# Nanobody substitutions at a carrier domain surface

The nanobody covered a largely helical surface of a carrier domain-containing protein from Actinomycetes. A hydrophobic helix ran through the middle of this site, with the end of another helix on one side and a loop bearing charged residues on the other. Every structure and effect reported here was computed, not measured.

Target sequence: MDAHLSPNDLAALISRCTGVTVTGEQVTDSDRTFDDLGVDSLGLMGVLAELQRNHGMSRDVDMQPDQSPLELLNLVSGRA

Starting binder: ELQLVESGGGLVQAGGSLTVSCAASGFTLSDAVVGWSRQAPGKERELVAAIITEDWTYYADTVKGRFTISRDNAKNTLYLQMNSLKPEDTAMYYCAALVPDPNNPLGRHKTYWGQGTQVTVSG

Computed backbone of the complex, before any changes:
């Protein structure tokens, strides 16, 4: 069972893994994509690697920069 | 100093093969998420291949089955083997690495880019 990952937790993880400052409010915005935040494709891959390592995310996840951090949060939390 | 230096680009005929290389210094490639992006004139940069983890490799649909990413840890060098090349593959190819930024006191990561190597596919 995954640890509960809050919007603020995911924002901190994204900020650490990519160097782009992201807030919990931005994570909860369903219209905001990784592209909109300035997270490039390689940065997104870094976030996925961290989630696989520390939050039990499957490595067959298909996440693209035109998707949202909220979609990712729901996927990790099992709310897909 | 963190540096990524690409080489091996050139002119190749459609259907041909080419390998581009990226020599890394100032960090260990096996510790980073690494990959190749390309940018054609007037287009946005596109990630074409990446080694996300030791067991997790990404390829863009447009290159899947034709391109192979690999690395040689002894040489700290990243490779992209490109087979069955098409004119649409013509682009500047950039090596990239996501590494902890030594200038950031919080240890946040940053993407570092090389200067690029031009691949031109004719015919």
């Amino acid at each position: 069972m995954d640890a509960h990952l809050s919007p603020n937790d995911l924002a901190a993880l994204i900020s650490r893994c990519t160097g782009v400052t992201v807030t919990g409010e931005q994570v909860t915005d369903s219209d905001r994509t990784f592209d909109d935040l300035g997270v490039d494709s390689l940065g997104l891959m870094g976030v996925l690697a961290e989630l696989q390592r520390n939050h039990g995310m499957s490595r067959d996840v298909d996440m693209q920069p035109d998707q949202s951090p909220l979609e990712l949060l729901n996927l990790v939390s099992g709310r897909a | 100093e963190l540096q990524l230096v690409e080489s091996g680009g050139g002119l190749v005929q459609a259907g041909g093969s080419l390998t581009v290389s990226c020599a890394a210094s100032g960090f260990t490639l096996s510790d980073a998420v690494v990959g190749w992006s390309r940018q054609a004139p007037g287009k946005e940069r596109e990630l074409v291949a990446a080694i996300i983890t030791e067991d997790w490799t990404y390829y863009a649909d447009t290159v899947k089955g034709r391109f192979t990413i690999s690395r040689d840890n002894a040489k700290n060098t990243l490779y992209l083997q490109m087979n069955s090349l098409k004119p649409e593959d013509t682009a500047m190819y950039y090596c990239a690495a996501l590494v902890p930024d030594p200038n950031n006191p919080l240890g946040r990561h940053k993407t570092y880019w090389g200067q690029g190597t031009q691949v031109t596919v004719s015919g």

Numbering is sequential along each chain and follows no antibody scheme.

## The central helix and its flanks

The first mutant, G35V+A96S, altered two small binder residues that only grazed target L42. The pair was predicted to strongly disfavor complex formation. No reliable pose emerged, though valine may have crowded a space suited to glycine.

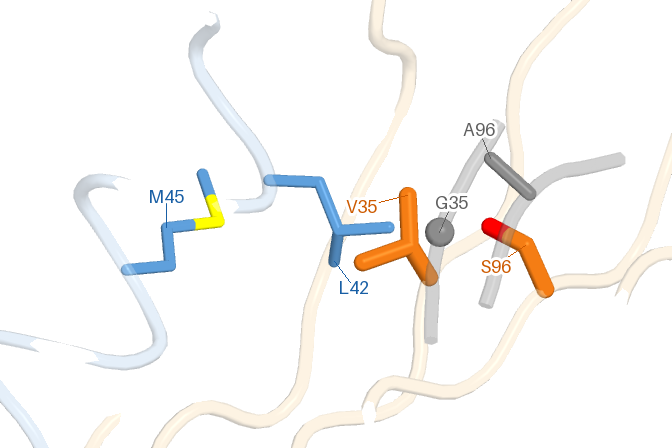
G35V+A96S is shown near target L42 and M45, with old side chains gray, new ones orange and target residues blue. Each close-up shows one of several predicted models, with close polar atoms joined by dashes; the text follows the consensus of the predictions, so the two can differ.

L98A+H109T changed CDR3, where L98 rested against target L42 and G43, and H109 touched target C17 and hydrogen-bonded to the backbone of R16 and G19. The prediction flagged a possible large affinity loss. The binder could not be placed with confidence, and either shorter side chain could have left the loop poorly supported.

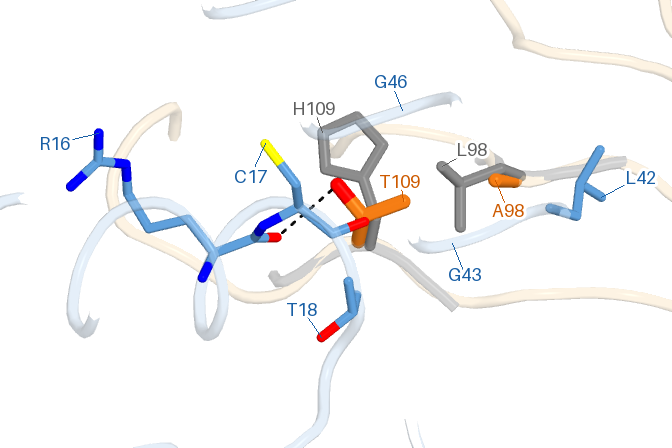
L98A+H109T is shown with target R16, C17, L42 and G43.

W56L+Y58T replaced two CDR2 aromatics. W56 lay against target L48, Q52, M57 and R59 and bonded to the R59 backbone, while Y58 skimmed target Q64. Under these substitutions, predicted affinity moved downward. The pose was uncertain, but losing the broad tryptophan ring was a plausible cause.

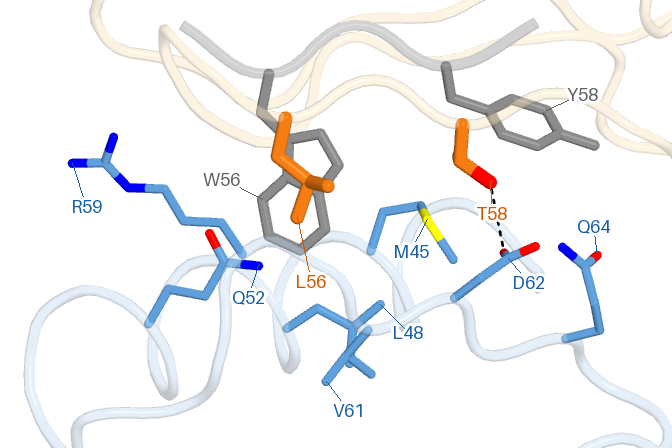
W56L+Y58T is shown with target L48, Q52, R59 and Q64.

In V34L+D55F+R108S, the original valine lay at the fringe of target L42, the aspartate made a backbone hydrogen bond to target R59, and the arginine touched target S15 and G19 and bonded to T21. The combination was computed to strongly disfavor complex formation. Without a dependable pose, the loss could not be traced to any one substitution.

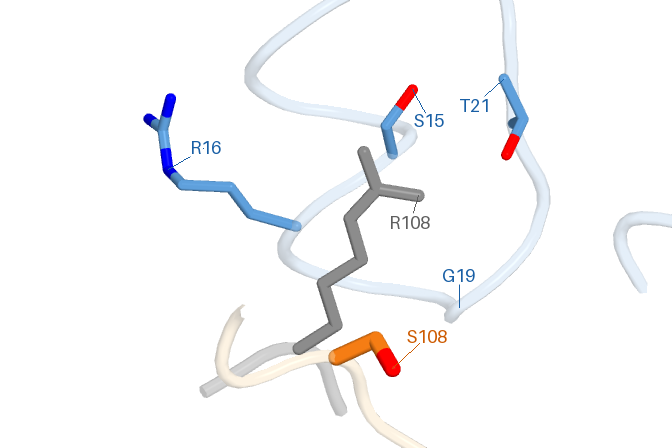
R108S is shown with target S15, R16, G19 and T21.

I52L+R108Y exchanged the same arginine, together with an isoleucine that contacted target M45 and A49. Modelling flagged a possible affinity gain, and this mutant replaced the starting binder as the parent sequence. Binder L52 kept only M45, while Y108 lay along target S15, R16 and G19. Binder V33 and Y58 also reached M45, although L98 left target L42. Fuller burial of the methionine may have helped, but neither substitution was tested alone.

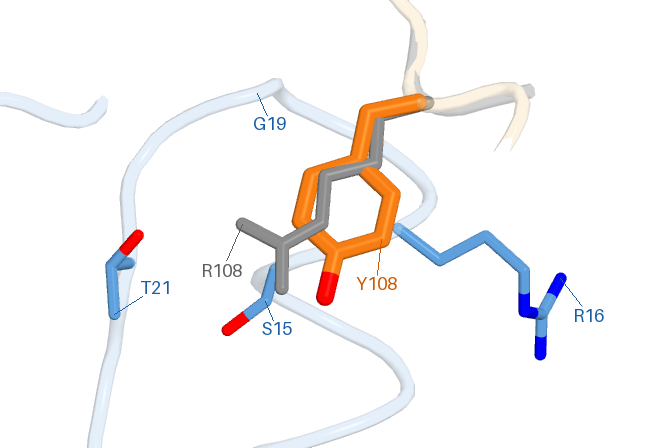
R108Y is shown beside target S15, R16, G19 and T21.

V34A+G35K+A97F changed three binder residues in marginal contact with target L42. Predicted affinity moved sharply downward, and no trustworthy pose remained. Positions 35 and 97 usually sit in tightly packed parts of a nanobody, so lysine and phenylalanine may not have fitted.

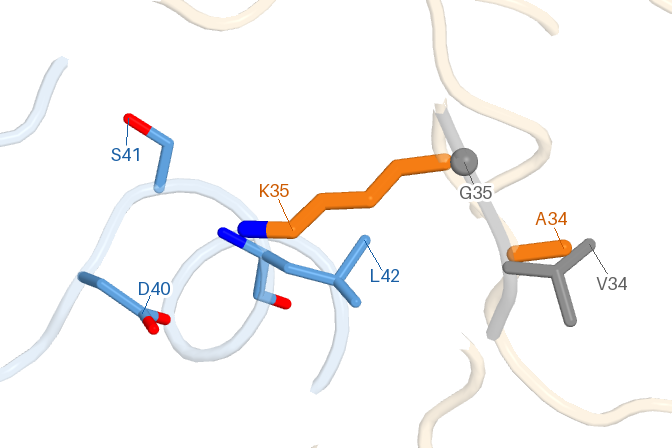
V34A+G35K is overlaid on the parent pose near target D40, S41 and L42.

## The charged loop, the helix end and the surface between

L52I+Y58M+Y108D altered two binder residues resting on target M45, plus the tyrosine beside target S15, R16 and G19. The set was expected to disfavor complex formation. I52 regained target A49 and M58 retained M45, but D108 scarcely reached its neighbors. Elsewhere, CDR2 gained contacts but lost its D55 backbone bond, and binder V33 and L98 lost target L42 and G43, respectively. Aspartate may have been too short, and its charge ill suited to the carbonyl oxygens at a helix end.

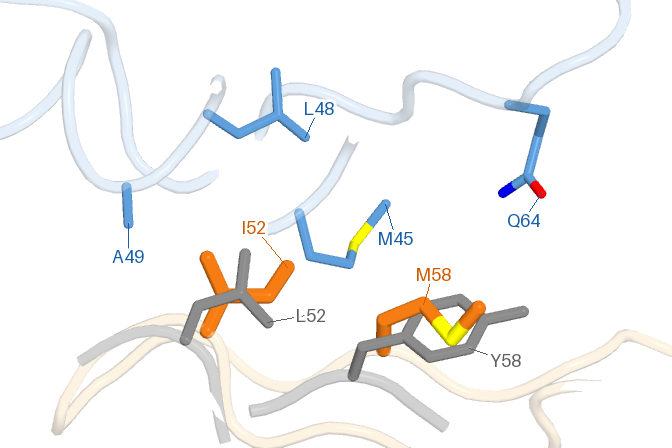
L52I+Y58M is shown with target M45, L48, A49 and Q64.

D31G+Y58R+Y108R replaced an aspartate with no stable target contact, the tyrosine on target M45 and the tyrosine at the helix end. The prediction flagged a possible affinity gain, and all three substitutions entered the parent sequence. R58 kept M45, bonded to the backbone of target V61 and formed a salt bridge with target D62, while R108 recovered the bond to target T21. Binder D55 gained a salt bridge with target R59, although T53 and W56 lost some contacts. Charge pairing with the loop probably contributed, but the restored arginine or the glycine may also have mattered.

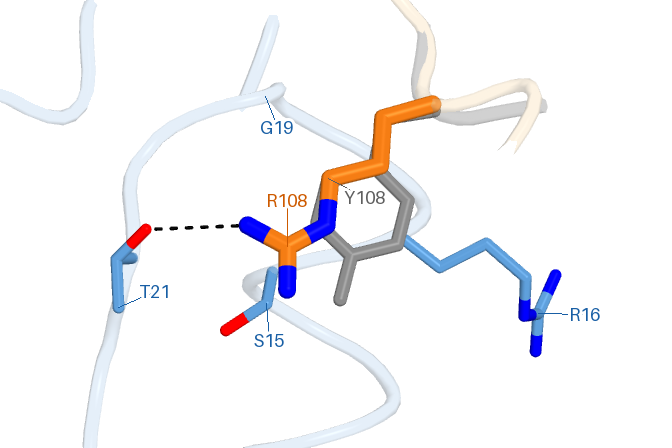
Y108R is shown with target S15, R16, G19 and T21.

R58Y+H109Y exchanged the arginine paired with target D62 and the histidine bonded to the backbone of target R16 and G19. Under this pair, computed affinity fell steeply. No pose was convincing. The salt bridge was necessarily absent, and tyrosine at 109 may have been too bulky for close backbone pairing.

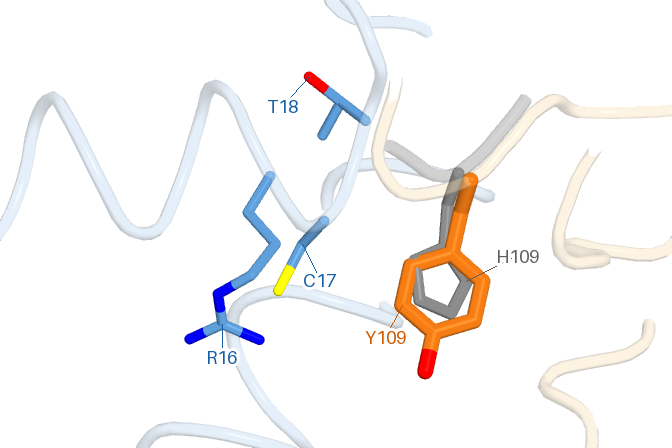
H109Y is overlaid on the parent pose beside target R16, C17 and T18.

V33N+A50F changed a valine seated on target L42, M45 and G46 and an alanine that brushed L42 and M45. The pair was predicted to heavily disfavor complex formation, and the binder's placement was unresolved. A polar amide could have mismatched this hydrophobic patch, or the phenyl ring could have overfilled it.

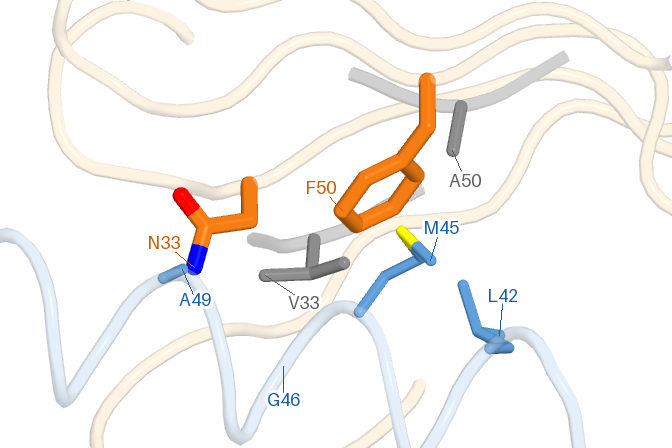
V33N+A50F is shown with target L42, M45, G46 and A49.

W56L+R108M replaced the tryptophan lying across target L48, Q52 and R59 and the arginine bonded to target T21. A possible affinity loss was flagged in the prediction. L56 made only glancing contact with Q52 and R59, and M108 kept target S15 and G19 without a hydrogen bond. Both mutants containing W56L fared worse, suggesting that leucine could not fill the ring's place, although neither isolated it.

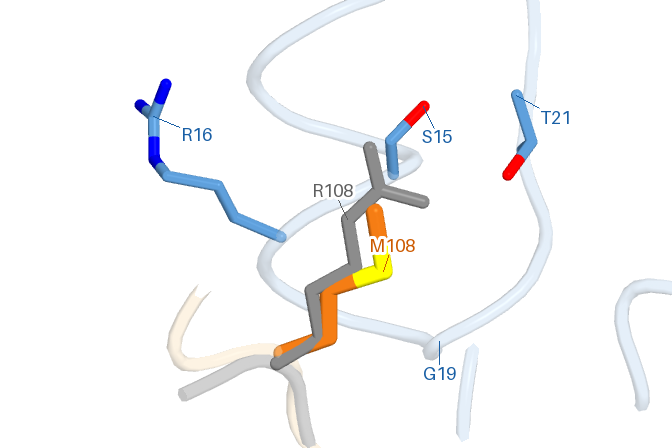
R108M is shown with target S15, R16, G19 and T21.

R108H+H109K changed adjacent residues at the helix end. R108 touched target S15, R16 and G19 and bonded to T21, while H109 touched target C17 and paired with the neighboring backbone. Predicted affinity moved upward, and the mutant became the parent sequence. H108 lay against S15 and R16 and bonded to the S15 backbone. K109 preserved the C17 contact and the backbone-to-backbone bonds with R16 and G19. The T21 bond thus appeared dispensable, perhaps because histidine offered another polar anchor.

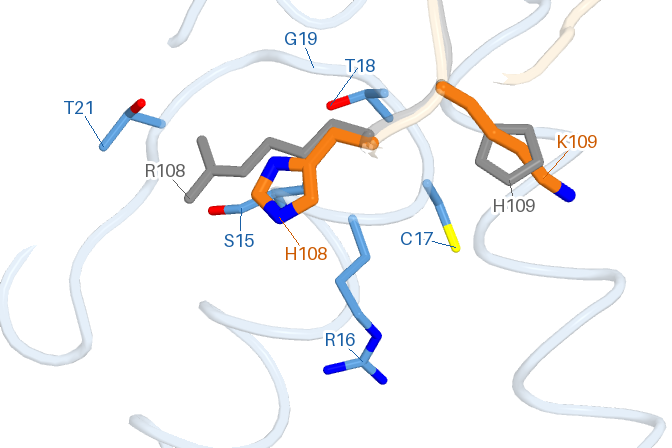
R108H+H109K is shown with target S15, R16, C17, G19 and T21.

## The hydrophobic center and its polar rim

D55Y+A96M replaced the aspartate paired with target R59 and an alanine just within reach of target L42. The pair was predicted to leave complex formation about unchanged and was not carried forward. Y55 kept the backbone bond without the salt bridge, binder M96 and L98 met L42, and W56 regained target M57. Added packing may have offset the lost charge pair.

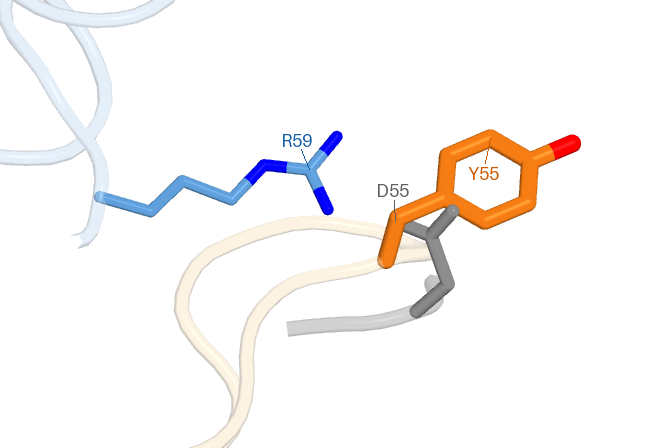
D55Y is shown beside target R59.

V33D+K109G altered the valine on target L42, M45 and G46 and the lysine paired with the backbone of target R16 and G19. Modelling flagged a possible large affinity loss and gave no secure pose. Burying a carboxylate against the hydrophobic helix would be costly, and glycine may have loosened CDR3.

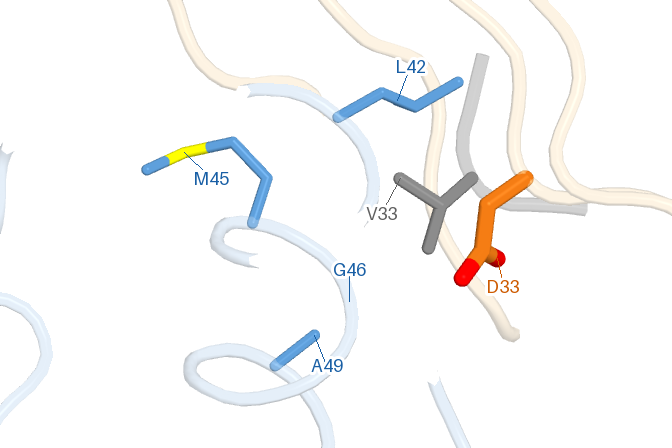
V33D is shown with target L42, M45, G46 and A49.

R58Y+K109Y replaced the arginine bridging to target D62 and the lysine resting on target C17. Expected affinity moved far downward, and the new contacts could not be defined. This echoed R58Y+H109Y. Because earlier parent sequences had accommodated Y58, tyrosine at 109 was the likelier source of disruption.

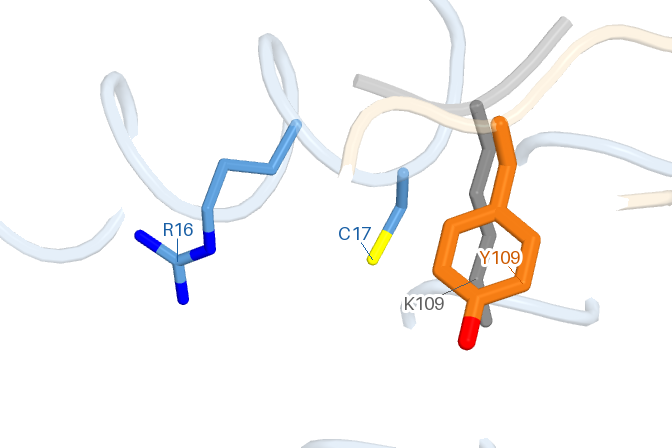
K109Y is shown beside target R16 and C17.

L52W+L98I changed leucines that touched target M45 and G43, respectively. The pair was computed to strongly disfavor complex formation. W52 instead met target A49 and I98 met target L42. Binder W56 lost target L48, and binder H108 and T111 lost their hydrogen bonds to target S15 and D40. Such scattered losses suggested that the larger ring or the altered branching had shifted the whole binder.

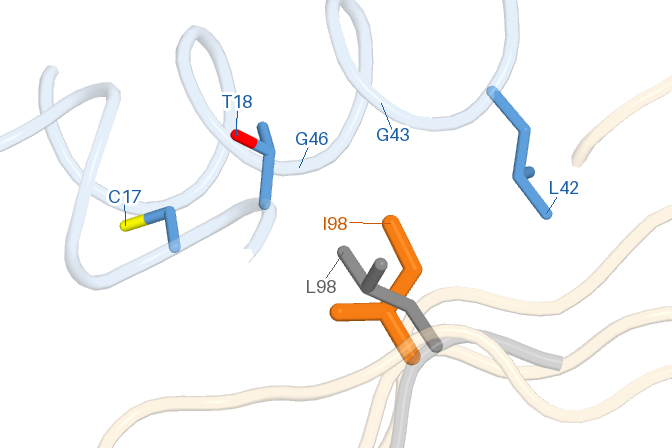
L98I is shown with target C17, T18, L42, G43 and G46.

## The whole interface

The best design carried D31G+I52L+Y58R+R108H+H109K relative to the starting binder. It ranked far above that binder, with a confidently predicted interface.

Final sequence: ELQLVESGGGLVQAGGSLTVSCAASGFTLSGAVVGWSRQAPGKERELVAAILTEDWTRYADTVKGRFTISRDNAKNTLYLQMNSLKPEDTAMYYCAALVPDPNNPLGHKKTYWGQGTQVTVSG

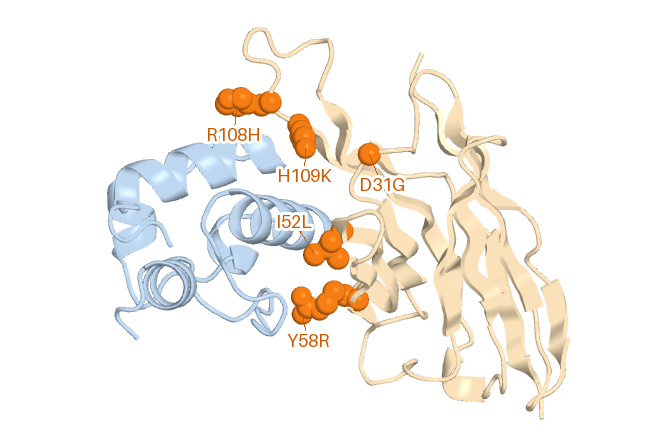
The final complex is shown with the target pale blue, the binder pale orange and side chains that differ from the start as orange spheres.

Over the target's central helix, the predictions favored medium-sized aliphatic side chains: binder V33, L47, L52 and L98 covered target S41, L42, G43, M45 and G46. Beside them, the broad ring of binder W56 spanned target L48, Q52 and R59. The loop appeared to suit complementary charges, with binder R58 facing target D62 and the more replaceable D55 facing target R59. At the helix end, the favored pair was binder H108 and K109, both bonded to the target backbone, while binder T111 bonded to target D40.

The predictions argued against polar residues at binder position 33, larger ones at 35, tryptophan at 52, leucine at 56, aspartate at 108, and tyrosine, threonine or glycine at 109. Each was tested only alongside other substitutions, so these individual preferences remain inferences.